The target is a DUF2470 domain-containing protein from Stackebrandtia; the sequence used may be just one domain of it. The binding site lies mostly on helices, where histidines and charged side chains surround a nonpolar patch.

Target sequence: MSNPFTPEVIAAITRHMNHDHGEDTLLICRGVGGHPDATAATMDTFDGDGADFTATVGGSPTTLRIPWSRPLTQRAEVRPEIVRIFHESRAKLGLAD

The binder was a nanobody, which started as: QVQLQESGGGLVQAGGSLRLSCAASAAIIRNYDMGWYRQAPGKERAAAAAARLGGSTKAADSVKGRFTISRDNAKNTVYLQMNSLKPEDTAVYYCAATELFEPEPEYWGQGTQVTVSS

Computed backbone of the complex, before any changes:
Amino acid sequence: MSNPFTPEVIAAITRHMNHDHGEDTLLICRGVGGHPDATAATMDTFDGDGADFTATVGGSPTTLRIPWSRPLTQRAEVRPEIVRIFHESRAKLGLAD
Amino acid sequence: QVQLQESGGGLVQAGGSLRLSCAASAAIIRNYDMGWYRQAPGKERAAAAAARLGGSTKAADSVKGRFTISRDNAKNTVYLQMNSLKPEDTAVYYCAATELFEPEPEYWGQGTQVTVSS
């Protein structure tokens, strides 16, 4: 199955998450990603079905995948899904909203 | 259409404190990075503080340790607590909302004047 997102879109979004929202990317991996002890995280890539991350757990890399709530085909759909995952991760970790 | 509305500005003596408020819709508060910008006389508008969507906050070096941004989702309000105010903090303060993945704010408030006297 081909990825509906171009390499340029994938690079822009992952770079933004990793360089501008690195603490938030870590929060996602700790929460929905299921690694509350992670100390670092990157968003590596995504496709129409979900996003792939690498979290540092106990000093070692652990890969994980978080599915979107539904299949995506457009760049504009990614933002709401990331926002949803942020809120779910905060809730899972017991953080105030 | 006013999407963001600031309040709480005024005249204050150096060393004093003020708390600015920014009312926004629930959709904006829950889904946008929120920030405070300021424009001093004769200067360009510059970022002062930001509250990231995921909950982290950041302040410009010139106000770090003195200004704290926070969100209150129950009240659909973003606050800027300004302590140890200096005359150099005199500016119009703007609330702004930026979509994730966008380099610049989409929505701006009308601004509220803060004047810090010696």

Residues are numbered sequentially along each chain, without an antibody numbering scheme. Every structure and binding effect described here was computed, and none was measured in a laboratory. Each variant was made by mutating the best design so far, initially the starting nanobody, and was compared with it.

## Variant 1: R30→Y and F101→Y

In the binder's CDR1 loop, R30 formed a salt bridge with target D97 and a backbone hydrogen bond to target H87. In CDR3, F101 lay against target I13, H16, M17 and R79. Replacing both with tyrosine was computed to be unfavorable. No reliable binding pose emerged, and the lost charge could not be separated from the added hydroxyl at 101 as the cause.

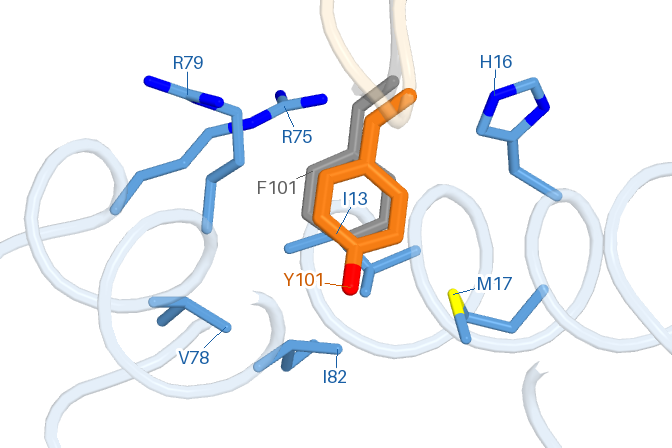
F101→Y near target I13, H16, M17 and R79, with the old side chain gray, the new one orange and target residues blue. Each close-up shows one of several predicted models, with close polar atoms joined by dashes; a bond that most other predictions lack is treated as absent in the text.

## Variant 2: F101→H and E102→T

Here F101 became a smaller, more polar ring, while its CDR3 neighbor E102, salt-bridged to target R79, became threonine. The pair was predicted to destabilize the complex. The binder could not be placed with confidence, perhaps because the loop gave up nonpolar surface and a charge pairing together. The starting design stayed in place.

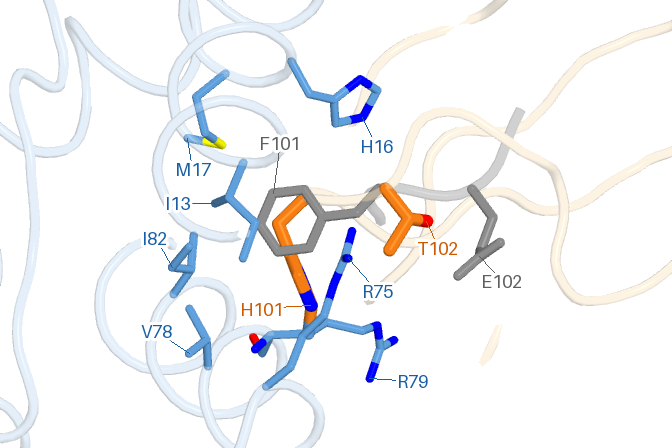
F101→H and E102→T beside target H16, M17 and R79.

## Variant 3: N31→E

N31, in CDR1, only grazed target V83 and H87. Glutamate here was expected to enhance affinity greatly, and this became the best design so far.

E31 itself made no lasting contact, but the whole pose shifted. Binder L100 now packed against target V83 and F86, and binder K58 hydrogen-bonded to the backbone of target H19. Binder R30 lost its bonds to target H87 and D97, and binder D33 its bond to target H21. The benefit probably came from the new seating, though the contacts did not reveal why glutamate prompted it.

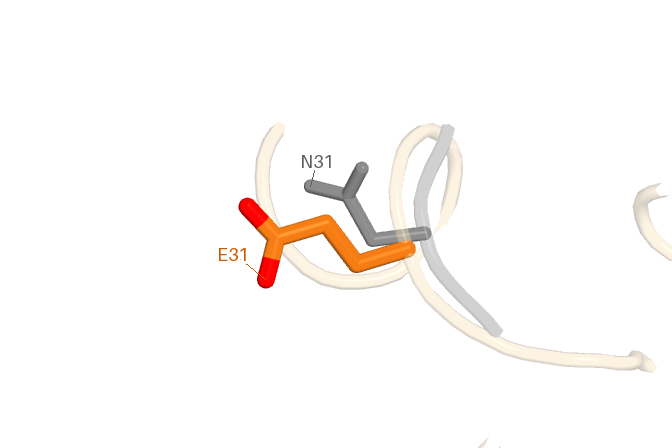
N31→E, with the earlier binder overlaid on the variant's pose and no target residue near enough to draw.

## Variant 4: L53→A and E102→R

In the new pose, L53 of CDR2 brushed target H87 and R90, while E102 paired with target R79 and made a backbone hydrogen bond to target H16. Shortening the first and reversing the charge of the second was expected to hurt badly. No trustworthy pose remained to show which mutation mattered.

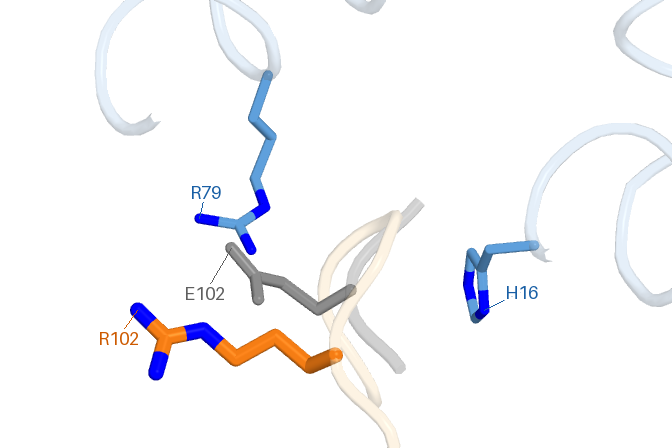
E102→R next to target H16 and R79.

## Variant 5: E99→R and F101→Y

E99, in CDR3, also formed a salt bridge with target R79. F101 by now sat among target M17, H21, D24, I82, V83 and F86. Arginine and tyrosine at these positions were computed to be strongly unfavorable, leaving the pose uncertain. Repulsion from target R79 and a hydroxyl in a largely nonpolar pocket were both plausible causes.

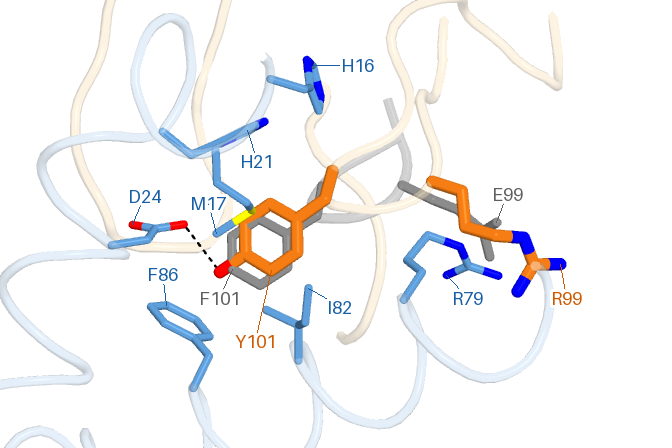
E99→R and F101→Y among target M17, H21, R79, I82 and F86.

## Variant 6: I29→F and L53→A

I29, in CDR1, had no persistent contact with the target, and L53 lay at the fringe near target H87 and R90. Together, the mutations were predicted to stabilize the complex, and both were carried forward.

F29 still made no steady contact, and A53 just reached target R90. However, binder R30 and E31 now packed on target H87, with E31 also hydrogen-bonding to it. Binder R52 stopped packing on target H21, and binder K58 lost its bond to target H19. The pair may have let CDR1 settle closer, but neither mutation could be credited alone.

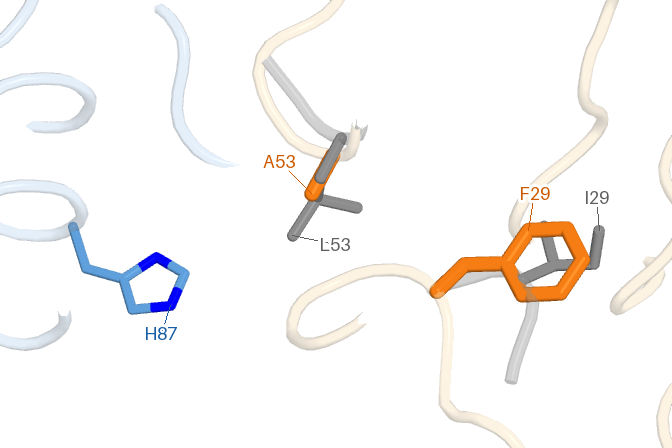
I29→F and L53→A, shown with target H87.

## Variant 7: G54→N and E102→R

The backbone of G54, in CDR2, hydrogen-bonded to target R90, and E102 still contacted target H16 and R79. A large drop in affinity was expected from mutating both. N54 reached target D24 and F86 but lost the bond to R90, while R102 rested against target R79, like charge beside like. Binder R30 also stopped packing on target H87, and binder S56 on target E23. Either mutation could have been responsible.

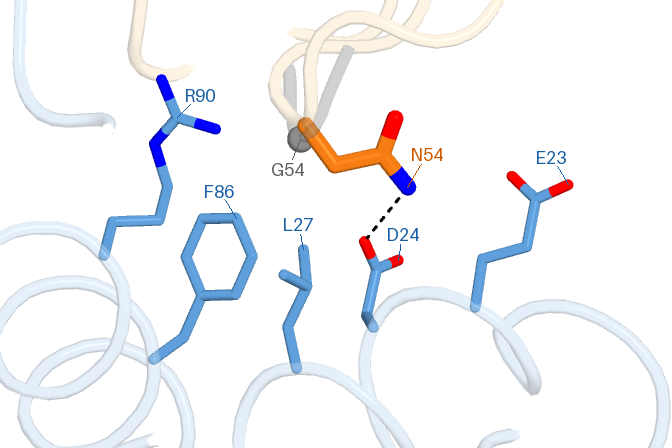
G54→N among target E23, D24, L27, F86 and R90.

## Variant 8: G54→N

This variant changed only G54, the backbone partner of target R90. Asparagine alone was predicted to destabilize the complex severely. N54 kept that backbone bond, hydrogen-bonded to target D24 and packed on target D24 and F86, yet binder S56 lost its packing on target E23. Added contacts need not mean a better fit: a side chain here probably crowded a close approach that glycine allowed. This mutation could by itself account for variant 7.

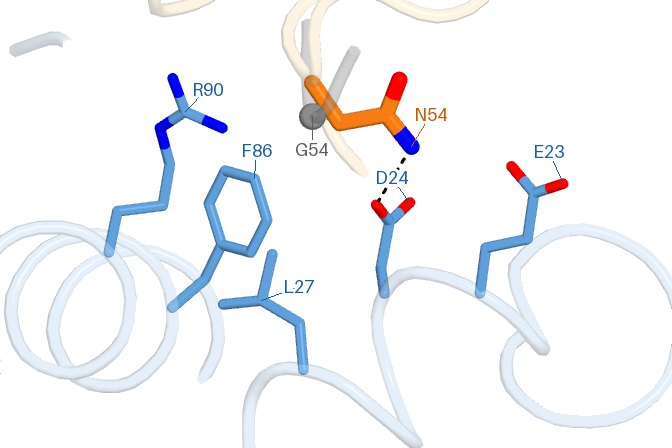
G54→N alone, with target E23, D24, F86 and R90.

## Variant 9: S56→L and E99→K

S56, in CDR2, rested on target E23, and E99 was salt-bridged to target R79. The combination of leucine and lysine was computed to be unfavorable. L56 still packed on target E23, which gained a salt bridge with binder K58, but K99 made no steady contact. Losing the pairing with R79 seemed the likelier cost.

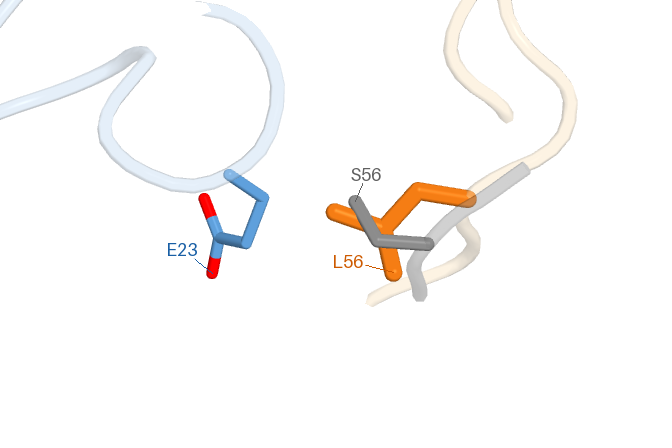
S56→L beside target E23.

## Variant 10: E99→M

Methionine, similar in length but uncharged, replaced E99, which both packed against and paired with target R79. This was expected to reduce affinity. M99 held no stable contact with the target. Since a neutral residue fared poorly too, the position appeared to need the attraction of an acid, beyond simply avoiding a positive charge.

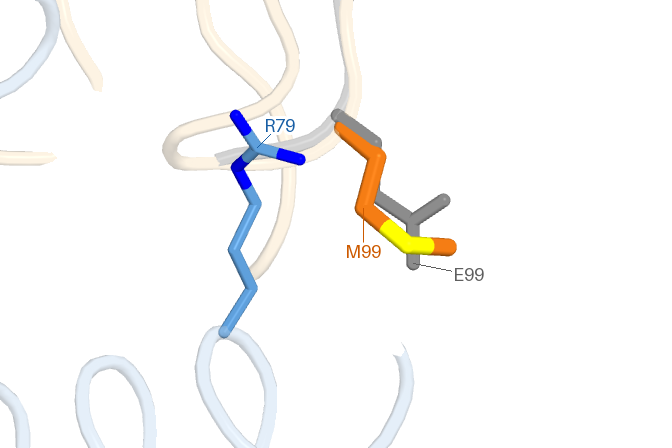
E99→M beside target R79.

## Variant 11: E31→N and E102→R

E31 packed on and hydrogen-bonded to target H87, while E102 had its salt bridge with target R79 and backbone bond to target H16. Restoring asparagine at 31 and placing arginine at 102 was expected to help, and this became the best design so far.

N31 kept the hydrogen bond to target H87. R102 packed against target R79 despite their like charges, and the bond to H16 disappeared. Arginines can stack their flat ends, but these contacts did not explain the gain, and neither mutation was isolated. E102→R had also featured in two poor variants, so its partners evidently mattered.

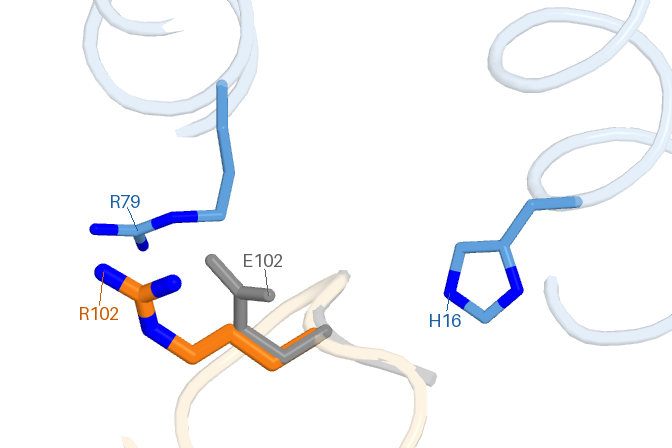
E102→R with target H16 and R79.

## Variant 12: R30→I

At this stage, R30 packed against target H87. Isoleucine in its place was computed to be highly unfavorable, and no dependable pose was found. That contact hardly explained so large an effect; the shorter, branched side chain may also have disturbed the shape of CDR1.

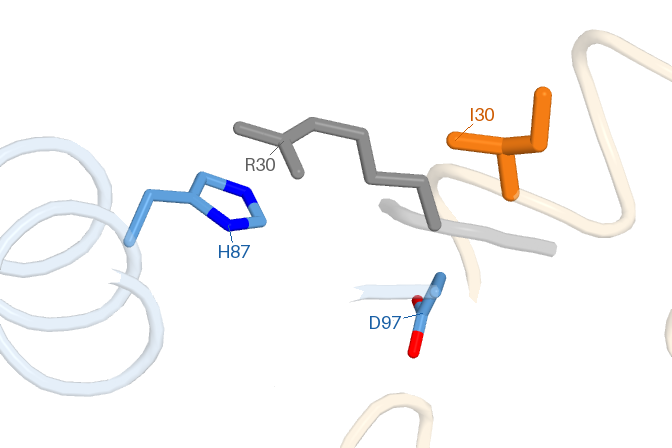
R30→I near target H87 and D97, with the variant overlaid on the earlier design's pose.

## Variant 13: F101→N

F101 filled a pocket lined by target M17, H21, D24, R79, I82, V83 and F86, with its backbone bonded to target H16. Asparagine was predicted to destabilize the complex greatly. The binder had no convincing placement, probably because a small polar amide could not replace the ring's broad nonpolar surface.

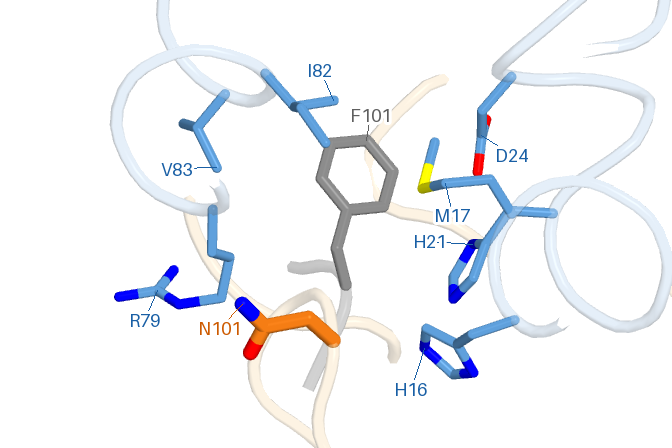
F101→N near target M17, H21, I82 and V83, with the variant overlaid on the earlier design's pose.

## Variant 14: F101→L

Leucine offered the same pocket, around target M17, I82 and V83, a smaller side chain that was still hydrophobic. It was expected to reduce affinity sharply, and the pose was again unresolved. Hydrophobicity alone seemed insufficient, suggesting that phenylalanine's size and flat shape mattered too.

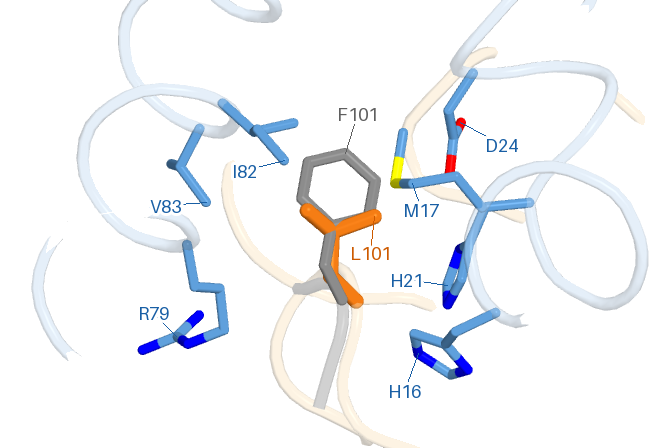
F101→L among target M17, H21, I82 and V83.

## Variant 15: G54→P

Proline replaced G54, whose backbone was bonded to target R90. The computed effect was strongly unfavorable, with no credible pose. Proline adds bulk, restricts the backbone and lacks an amide hydrogen. Together with the asparagine result, this suggested that the turn needed glycine's small size or flexibility.

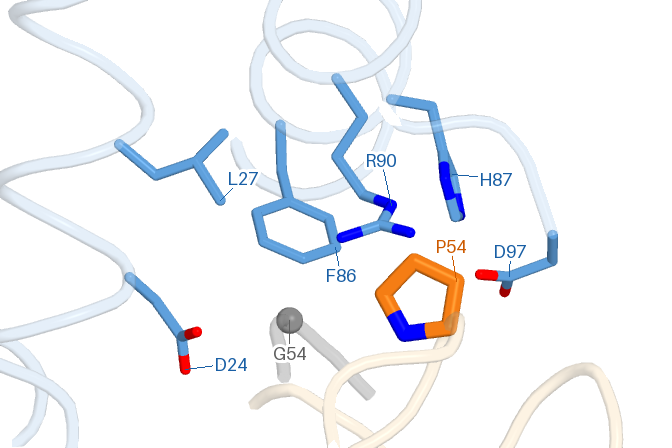
G54→P near target D24, F86 and R90, with the variant overlaid on the earlier design's pose.

## Variant 16: S56→G and R102→E

S56 packed on target E23, and R102 on target R79. Removing the serine side chain and restoring glutamate was expected to hurt, so neither change was kept. E102 regained its salt bridge with target R79 and backbone bond to target H16, while G56 scarcely reached target E23. Binder R52 traded a hydrogen bond to the backbone of target D20 for a salt bridge with E23. The new salt bridges may not have made up for the CDR2 losses, but the two mutations could not be separated.

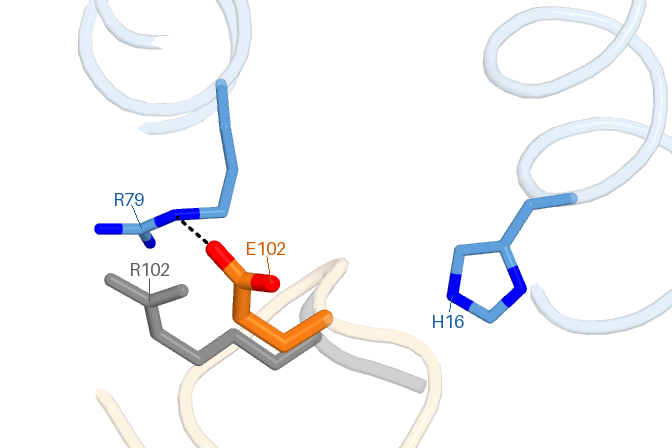
R102→E with target H16 and R79.

## Variant 17: L100→A and F101→L

L100, in CDR3, packed on target V83 and F86 and bonded through its backbone to target R79, while F101 occupied the adjoining pocket. Shrinking both was predicted to be very destabilizing, and no firm pose resulted. F101→L had done as much alone, so this said little about L100.

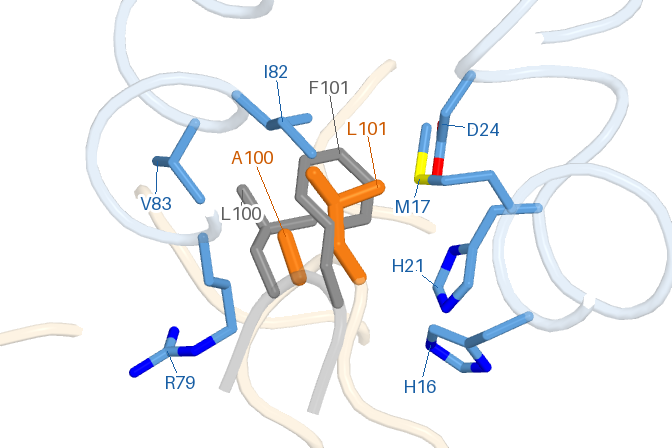
L100→A and F101→L near target M17, R79, I82 and V83.

## Variant 18: F101→S and P103→I

Serine replaced the pocket-filling F101, and isoleucine replaced P103, a CDR3 residue that lightly touched target H16. The expected loss of affinity was large, and the binder could not be reliably positioned. Emptying the pocket was probably enough, although removing proline may also have loosened the loop.

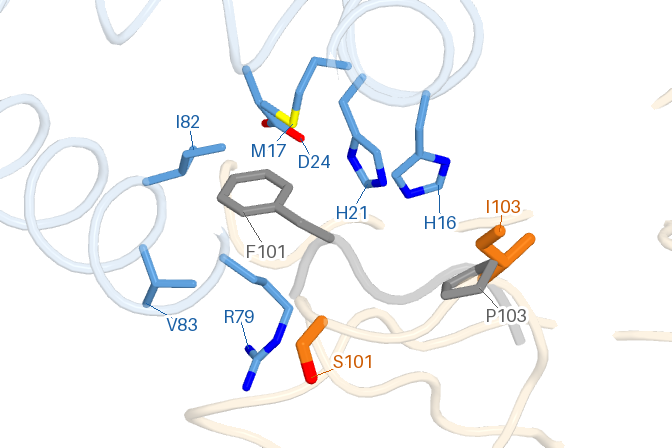
F101→S and P103→I near target H16, M17 and I82, with the variant overlaid on the earlier design's pose.

## The final design and the target's preferences

Variant 11 was the best overall, with a confidently modelled interface, and was computed to be far more favorable than the start. It carried I29→F, L53→A and E102→R; position 31 had returned to asparagine.

Final sequence: QVQLQESGGGLVQAGGSLRLSCAASAAIFRNYDMGWYRQAPGKERAAAAAARAGGSTKAADSVKGRFTISRDNAKNTVYLQMNSLKPEDTAVYYCAATELFRPEPEYWGQGTQVTVSS

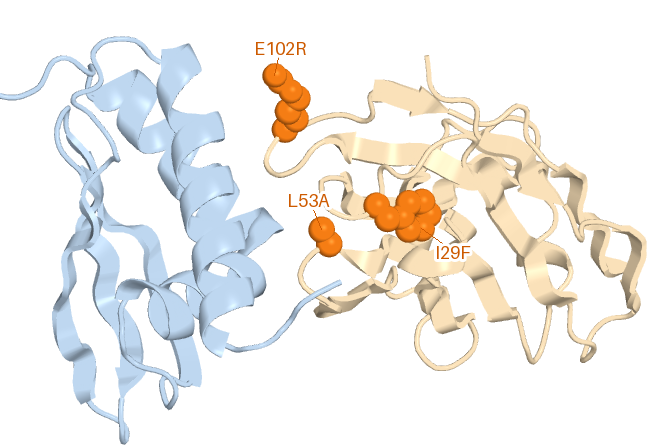
The final complex, with the target pale blue, the binder pale orange and side chains that differ from the start as orange spheres.

The predictions favored an interface centered on CDR3: phenylalanine at binder position 101 in the pocket around target M17, I82, V83 and F86, and an acid at 99 paired with target R79. Binder L100 covered target V83 and F86, though it was never mutated alone. In CDR2, they favored glycine at 54 against target R90, with binder R52 bonding to target D20 and H21 and binder S56 resting on target E23. In CDR1, they favored arginine at 30 and a hydrogen-bonding residue at 31, both against target H87. Binder F29, A53 and R102 were supported only in combination with other mutations.

The predictions argued against smaller or polar residues at 101, removing the acid at 99, adding a side chain at 54 and placing isoleucine at 30. Extra hydrogen bonds or salt bridges did not by themselves make a design more favorable.